# A minibinder against the helical face of YraA

A phenylalanine projects from a helix of the putative cysteine protease YraA, a bacterial protein, in the middle of the surface that this 63-residue minibinder covers. Charged side chains surround it, and a glycine-rich stretch lies to one side. All structures and effects described here come from calculation, and none from experiment.

Target sequence: MSKPAIACVIAPEKFRDEELFVPKATFEKAGYRTLIASTRIGTASGMLGGFATATCPISDLKAADLAALVVVGGSGAHAHLWGHAALHALVREMANAGKPVAAICISPAVLARAGILKGRKATVFKDRASIAELEKGEAVYEPRTCIVDGNIITASGPEAAAEFADEILRLLKAQSL

Starting binder: DDPDFYNEEYAEKMLESHRSEVRKVPDPEERKRLKKQYRRYMKRLFPDMKDFDKYWDKYFGDL

Modelled complex:
């Protein structure tokens, strides 16, 4: 049987390029299998003109098959991911399983909307709408580049992508996943 | 939008991820097209990167 994958969830358009490509390389170099998921199978486009192929729709992801869930940001996350019910359910399933749940840029709002940030320290991209989502989700918002609280990892944006990936790996290694 | 955090480490990780994606494509003509698109993209993102061709060849010289 193959090892469980790290799922990298991106919007089908306007995902933030560095927030996918930097962590993905970090995970693969450490020996983890990655998969790219979006709202549909096919080519997704990045904010900076990059592109990647999603091989699985979010609705087909199962927590049992995943080592970690990573929600990539970018302006497209607002339009396509913040309100995505299957993604919220997956976030809850991963959290309930004690598996790493990570989100970067504006995508910590997904975790807040899923209800897993109540009383948890978290960060997010420093804009009013994203911070308001964390507050509505009863998170303890802190304006830092990367925060680890239990199995939850949040980061502020592309400048934090390398640190974000490293903290996810550290948690995975501690869980022997 | 914030080039001060773009550095050679980020560029190498992005190149490594792009190599991984290109290798998954079975059609050689499509791999060639994607390789050209990624090269153009990476040069645009890192216009002042010294030794870009050396880094490019490290990750794509055998593709």
């Amino acid at each position: 049987m193959s090892k469980p994958a790290i799922a990298c969830v991106i919007a089908p358009e306007k995902f933030r390029d560095e927030e996918l490509f930097v962590p993905k390389a970090t995970f693969e170099k450490a020996g983890y299998r990655t998969l790219i998921a979006s709202t549909r199978i096919g080519t997704a486009s990045g904010m900076l003109g990059g592109f990647a192929t999603a091989t699985c729709p979010i609705s087909d992801l199962k927590a049992a098959d995943l080592a970690a869930l990573v929600v990539v940001g970018g302006s497209g996350a607002h339009a396509h991911l913040w309100g995505h019910a299957a993604l919220h359910a997956l976030v809850r399933e991963m959290a309930n399983a004690g598996k790493p749940v990570a989100a970067i840029c504006i995508s910590p709002a997904v975790l807040a909307r899923a209800g897993i940030l109540k009383g948890r320290k978290a960060t997010v991209f420093k804009d009013r709408a994203s911070i308001a989502e964390l507050e509505k989700g009863e998170a303890v918002y802190e304006p830092r580049t990367c925060i680890v609280d239990g199995n939850i990892i949040t980061a502020s944006g592309p400048e934090a992508a390398a640190e974000f990936a490293d903290e996810i790996l550290r948690l995975l290694k501690a869980q022997s996943l | 939008d914030d080039p001060d955090f773009y550095n050679e480490e980020y560029a190498e990780k992005m190149l490594e991820s792009h190599r991984s994606e290109v290798r998954k494509v079975p059609d050689p003509e499509e791999r060639k097209r994607l390789k050209k698109q990624y090269r153009r993209y990476m040069k645009r993102l890192f216009p002042d990167m010294k030794d870009f061709d050396k880094y490019w060849d490290k990750y794509f010289g055998d593709l």

The binder's first helix runs past target F21, V22 and A25, its second helix covers target L48 to F51, and its N-terminal loop reaches target E18, P158 and E159. Residues belong to the binder unless marked as the target's. Each mutant is made from, and compared with, the best design so far, called the parent sequence.

## The second helix at target F51

L34->M replaces a leucine that rests against target F51. The mutant is a far better predicted binder and becomes the parent sequence. Methionine keeps the same partner, and a hydrogen bond appears elsewhere, between the S17 backbone and target K24. The longer, more flexible side chain may fit the aromatic ring better, though the contacts hardly explain so large a gain.

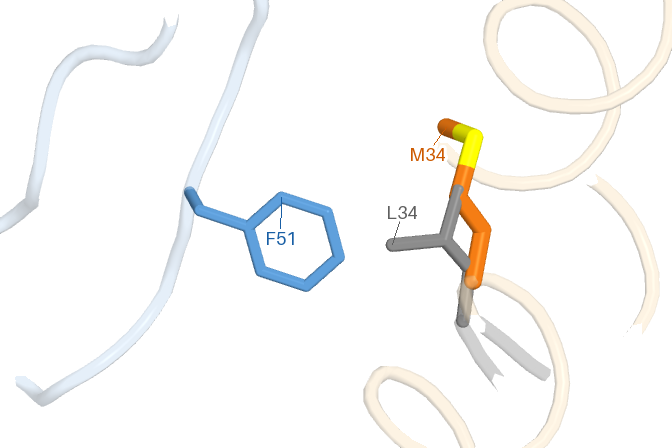
L34->M beside target F51, with the old side chain in gray, the new one in orange and the target in blue. Each close-up shows one of several predicted models, with close polar atoms joined by dashes; the description keeps to bonds found in a majority of the models.

## The first helix and its neighbors

Y10->R + E16->R + E21->Q alters both ends of the first helix. Y10 lies against target E18 and V22 and hydrogen-bonds to the backbone of target P158, A161 and A162. E16 touches target A25, and E21 forms a salt bridge with target K24. The mutant ranks far worse, and no reliable complex is modelled. Losing the ring or the salt bridge could be responsible, as could the shift toward positive charge.

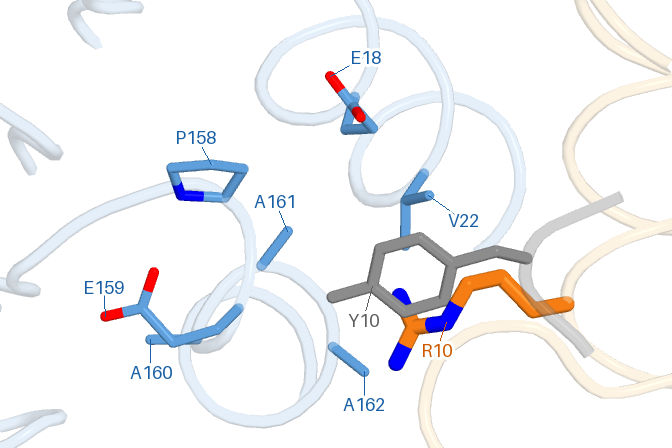
Y10->R among target E18, V22 and P158 to A162.

Y10->F + M14->Q + R44->K changes the same tyrosine, a methionine lying on target F21, and an arginine bonded to the backbone of target L48. Predicted binding weakens sharply, and the binder's placement becomes uncertain. Phenylalanine lacks the hydroxyl for hydrogen bonding and glutamine puts a polar group beside a ring, but the effects cannot be separated.

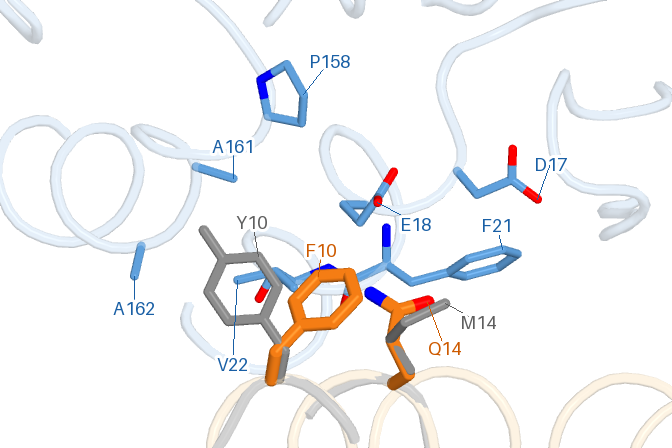
Y10->F and M14->Q, laid onto the parent pose, near target E18, F21, V22 and P158.

S17->A removes only a hydroxyl, from a serine that sits against target F21 and hydrogen-bonds to the backbone of target F21 and A25. This mutant is a much poorer predicted binder, without a dependable pose. The hydroxyl probably helps register the two helices against each other at close range.

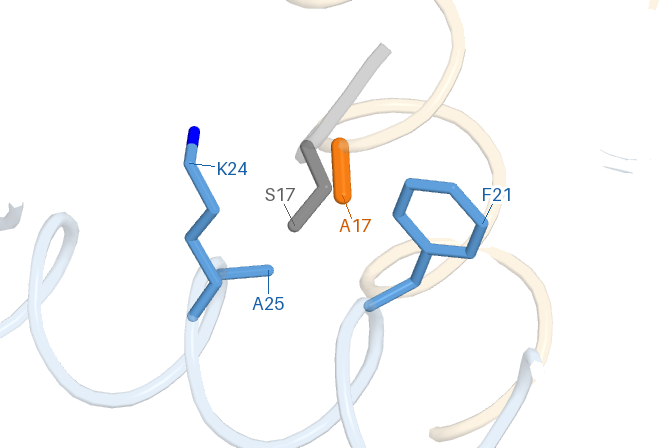
S17->A next to target F21, K24 and A25.

In Y6->L + E21->W, the tyrosine being replaced hydrogen-bonds to target E18 and touches target L48, while the glutamate pairs with target K24. The combination ranks far worse and yields no trustworthy model. Both substitutions exchange a polar partner of a charged residue for a hydrophobic group, and either could be costly.

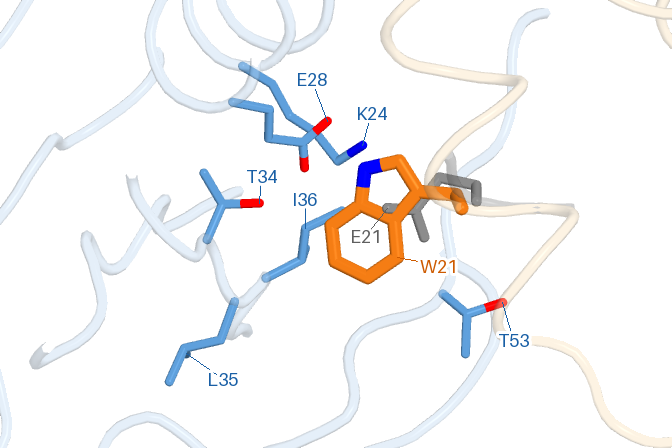
E21->W, laid onto the parent pose, near target K24, E28, I36 and T53.

## The glycine-rich stretch and the rim

Y41->A truncates a ring that covers target L48, G49 and G50 and hydrogen-bonds to target D17. The substitution is predicted to weaken binding greatly. The binder adopts a different pose, in which A41 only grazes target V22. Glycines leave the backbone open to a flat side chain, and a methyl group is presumably too small to cover it.

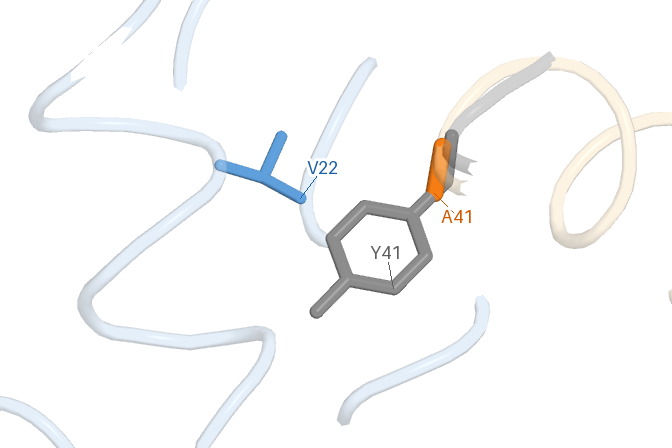
Y41->A near target V22, with the old binder laid onto the new pose.

E21->Q + Q37->W neutralizes the partner of target K24 and enlarges a glutamine that touches target F51. The result is a far poorer predicted binder with no well-defined placement. The missing salt bridge may matter, or tryptophan may crowd target F51.

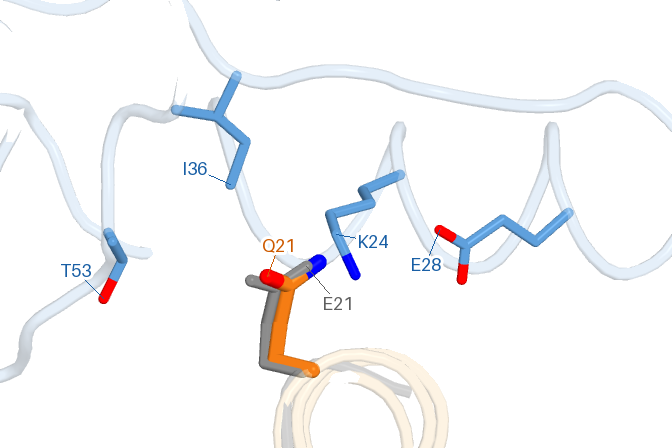
E21->Q, laid onto the parent pose, with target K24, E28, I36 and T53.

## The N-terminal loop and the second helix

D4->K + F5->Y changes an aspartate with no lasting target contact and a phenylalanine lying against target E18, P158 and E159. The pair is predicted to strengthen binding and is carried into the parent sequence. Y5 stays on target P158 and E159 and adds hydrogen bonds to target R16 and E18, while K4 remains unengaged. Y41 now also packs against target D17, although the bonds from Y10 to target A162 and from S17 to target K24 disappear. The hydroxyl may suit this charged rim, and lysine may complement its acids from a distance, so neither takes sole credit.

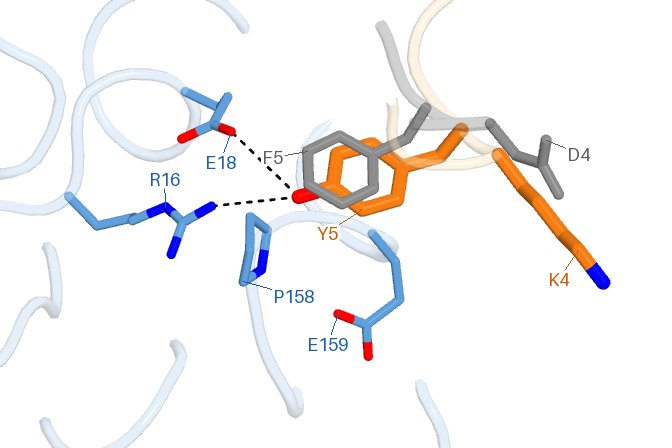
F5->Y and D4->K near target R16, E18, P158 and E159.

E16->R + Y41->R + L45->T affects the contact with target A25, the ring over the glycines, and a leucine touching target L48. The mutant ranks far below the parent sequence, and its pose is unresolved. Polar replacements plausibly cover target L48 and the glycines poorly, though R16 could also contribute.

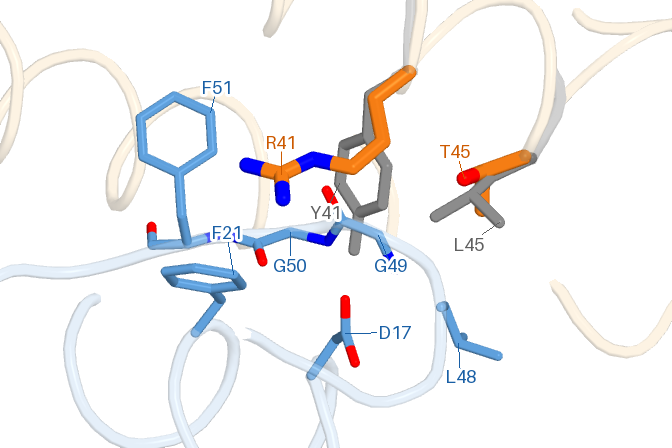
Y41->R and L45->T, laid onto the parent pose, near target D17, F21 and L48 to F51.

## Around target F21

H18->L + R40->A + Y41->F replaces a histidine on target F21, an arginine without a steady partner, and the tyrosine bonded to target D17. This is a better predicted binder, and it becomes the parent sequence. L18 keeps the contact with target F21, and A40 makes none. F41 gives up the hydrogen bond but retains its packing and reaches target F21 too. M14 gains contact with target E18, while Y5 loses its hydrogen bonds and Y10 loses its bond to target A161. A more hydrophobic enclosure of target F21 may outweigh those losses.

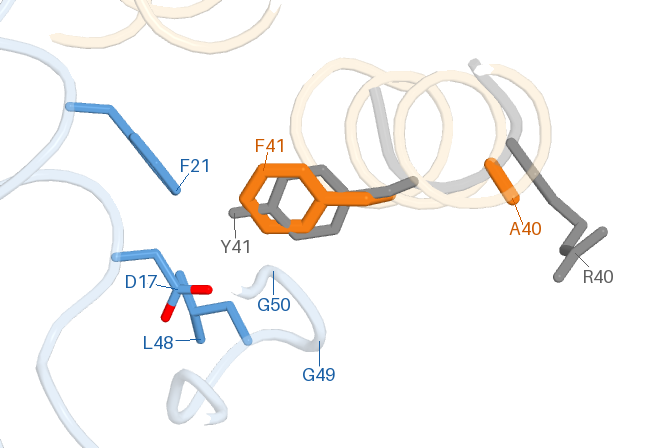
Y41->F and R40->A with target D17, F21, L48, G49 and G50.

S17->N puts an amide in place of the hydroxyl bonded to the backbone of target F21 and A25. Predicted binding is much weaker, and no credible pose emerges. Asparagine can donate hydrogen bonds, but it probably lacks the size and geometry that this close approach requires. Together with the alanine result, this suggests a need to be both small and polar.

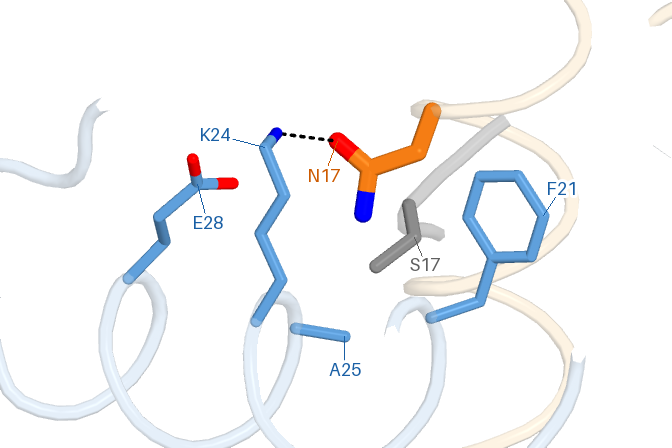
S17->N beside target F21, K24, A25 and E28.

Y5->T + Y6->H + S17->Q changes that serine along with the loop rings, Y5 on target P158 and E159 and Y6 on target E18. The mutant ranks far worse. T5 loses contact, H6 keeps the hydrogen bond without the packing, and Q17 touches target F21, K24 and A25 without bonding to the backbone. S20 also loses its bond to target K24. Y10 gains contacts with target E159 and A162, which apparently cannot offset these losses.

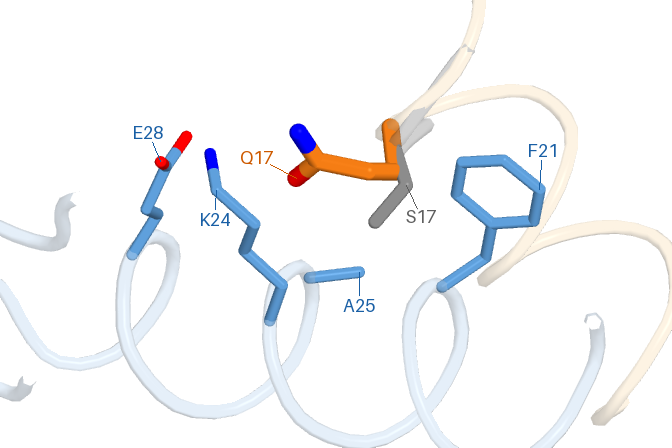
S17->Q against target F21, K24, A25 and E28.

L18->I + E21->Y alters the leucine on target F21 and the glutamate paired with target K24. Binding is predicted to weaken greatly. The pose shifts, neither new side chain holds a steady contact, and the bonds from S17 to target A25 and from S20 to target K24 are lost. Isoleucine branches close to the backbone and may miss the ring, while tyrosine cannot form the salt bridge.

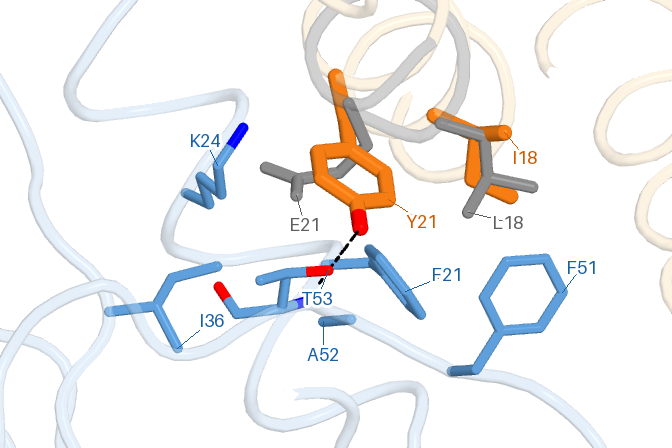
E21->Y and L18->I near target F21, K24, I36 and F51 to T53.

## Along both helices

K13->L + R33->E + F41->Y changes a lysine touching target V22, an arginine with no steady contact, and the ring over the glycines. The mutant ranks about level with the parent sequence, which is retained. L13 touches target V22 and A25, E33 has no partner, and E16 reaches target K29. Y41 regains its bond to target D17 but loses target F21. These exchanges may balance, suggesting that the ring matters more than its hydroxyl.

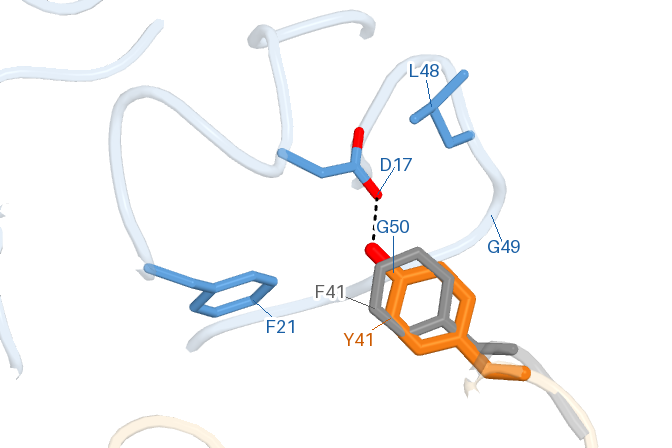
F41->Y over target D17, F21, L48, G49 and G50.

E8->R reverses a charge early in the first helix, where the glutamate has no regular target partner. Predicted binding is essentially unchanged, and the substitution is not kept. Arginine also finds no partner, consistent with a position outside the interface.

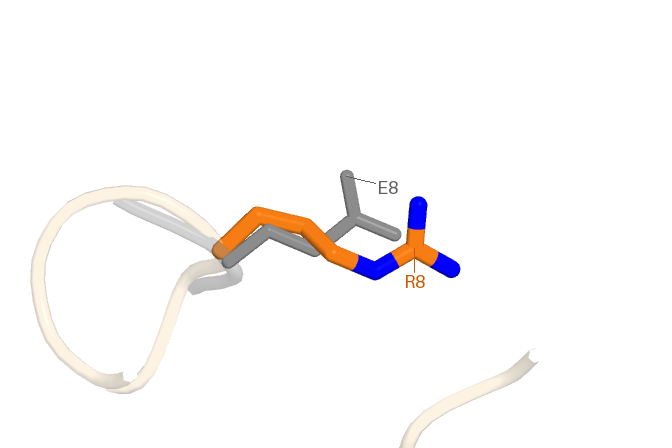
E8->R, with no target residue close enough to be drawn.

Y6->L + S17->A removes the hydroxyls that bond to target E18 and to the backbone of target F21 and A25. The mutant is a far poorer predicted binder. L6 only brushes target E18, and A17 touches target F21 without the hydrogen bonds. Nearby contacts rearrange: S20 releases target K24, M14 replaces K13 on target V22, and binder K24 pairs with target E28, which E21 now approaches unfavorably. The earlier result for S17->A alone suggests that it could account for much of the loss.

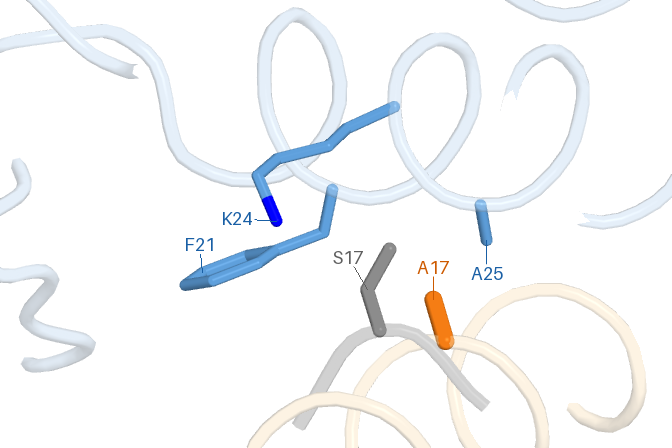
S17->A with target F21, K24 and A25.

K13->L, on its own, replaces the lysine lying against target V22. The ranking stays about the same, and the parent sequence stands. Leucine touches target V22 and A25, and E16 forms a salt bridge with target K29. The additional contacts bring no clear benefit, perhaps because lysine's aliphatic stem already supplies enough packing.

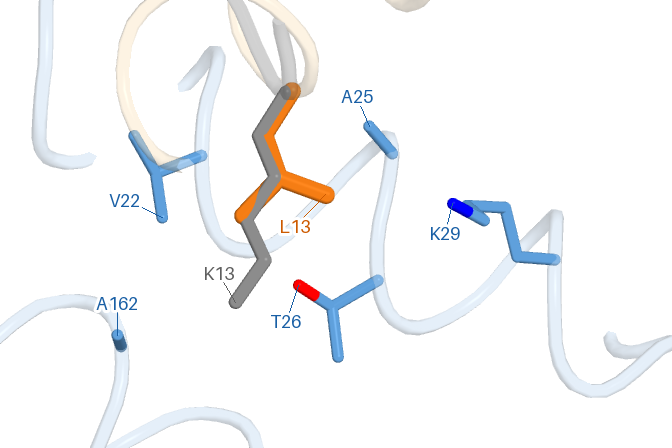
K13->L among target V22, A25, T26, K29 and A162.

## The interface as a whole

The best design carries D4->K + F5->Y + H18->L + L34->M + R40->A + Y41->F. It ranks far better than the starting binder, and its interface is predicted with confidence.

Best design: DDPKYYNEEYAEKMLESLRSEVRKVPDPEERKRMKKQYRAFMKRLFPDMKDFDKYWDKYFGDL

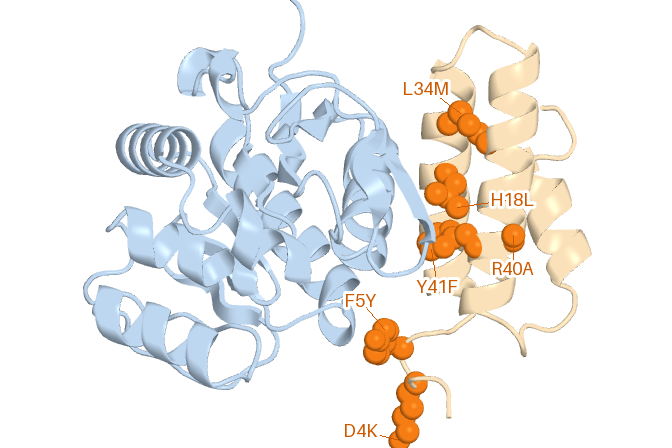
The complete complex, with the target in pale blue, the binder in pale orange and the side chains that differ from the start as orange spheres.

The predictions favor hydrophobic packing around target F21, supplied by M14, L18 and F41, with serine at position 17 bonding to the adjacent target backbone. Position 41 calls for an aromatic ring over target L48 to G50, and either phenylalanine or tyrosine appears acceptable. At target F51, methionine is strongly preferred to leucine at position 34, alongside Q37 and Y38.

The favored design also keeps rings at positions 5, 6 and 10 against target E18, V22, P158 and E159, and it keeps E21 paired with target K24. The evidence here is less direct, because those positions change only in combination. Positions 8 and 13 tolerate the replacements tried. The predictions argue against removing or enlarging the S17 hydroxyl side chain, truncating the ring at position 41 and, more tentatively, giving up the charge of E21 or placing polar residues at positions 14 and 45.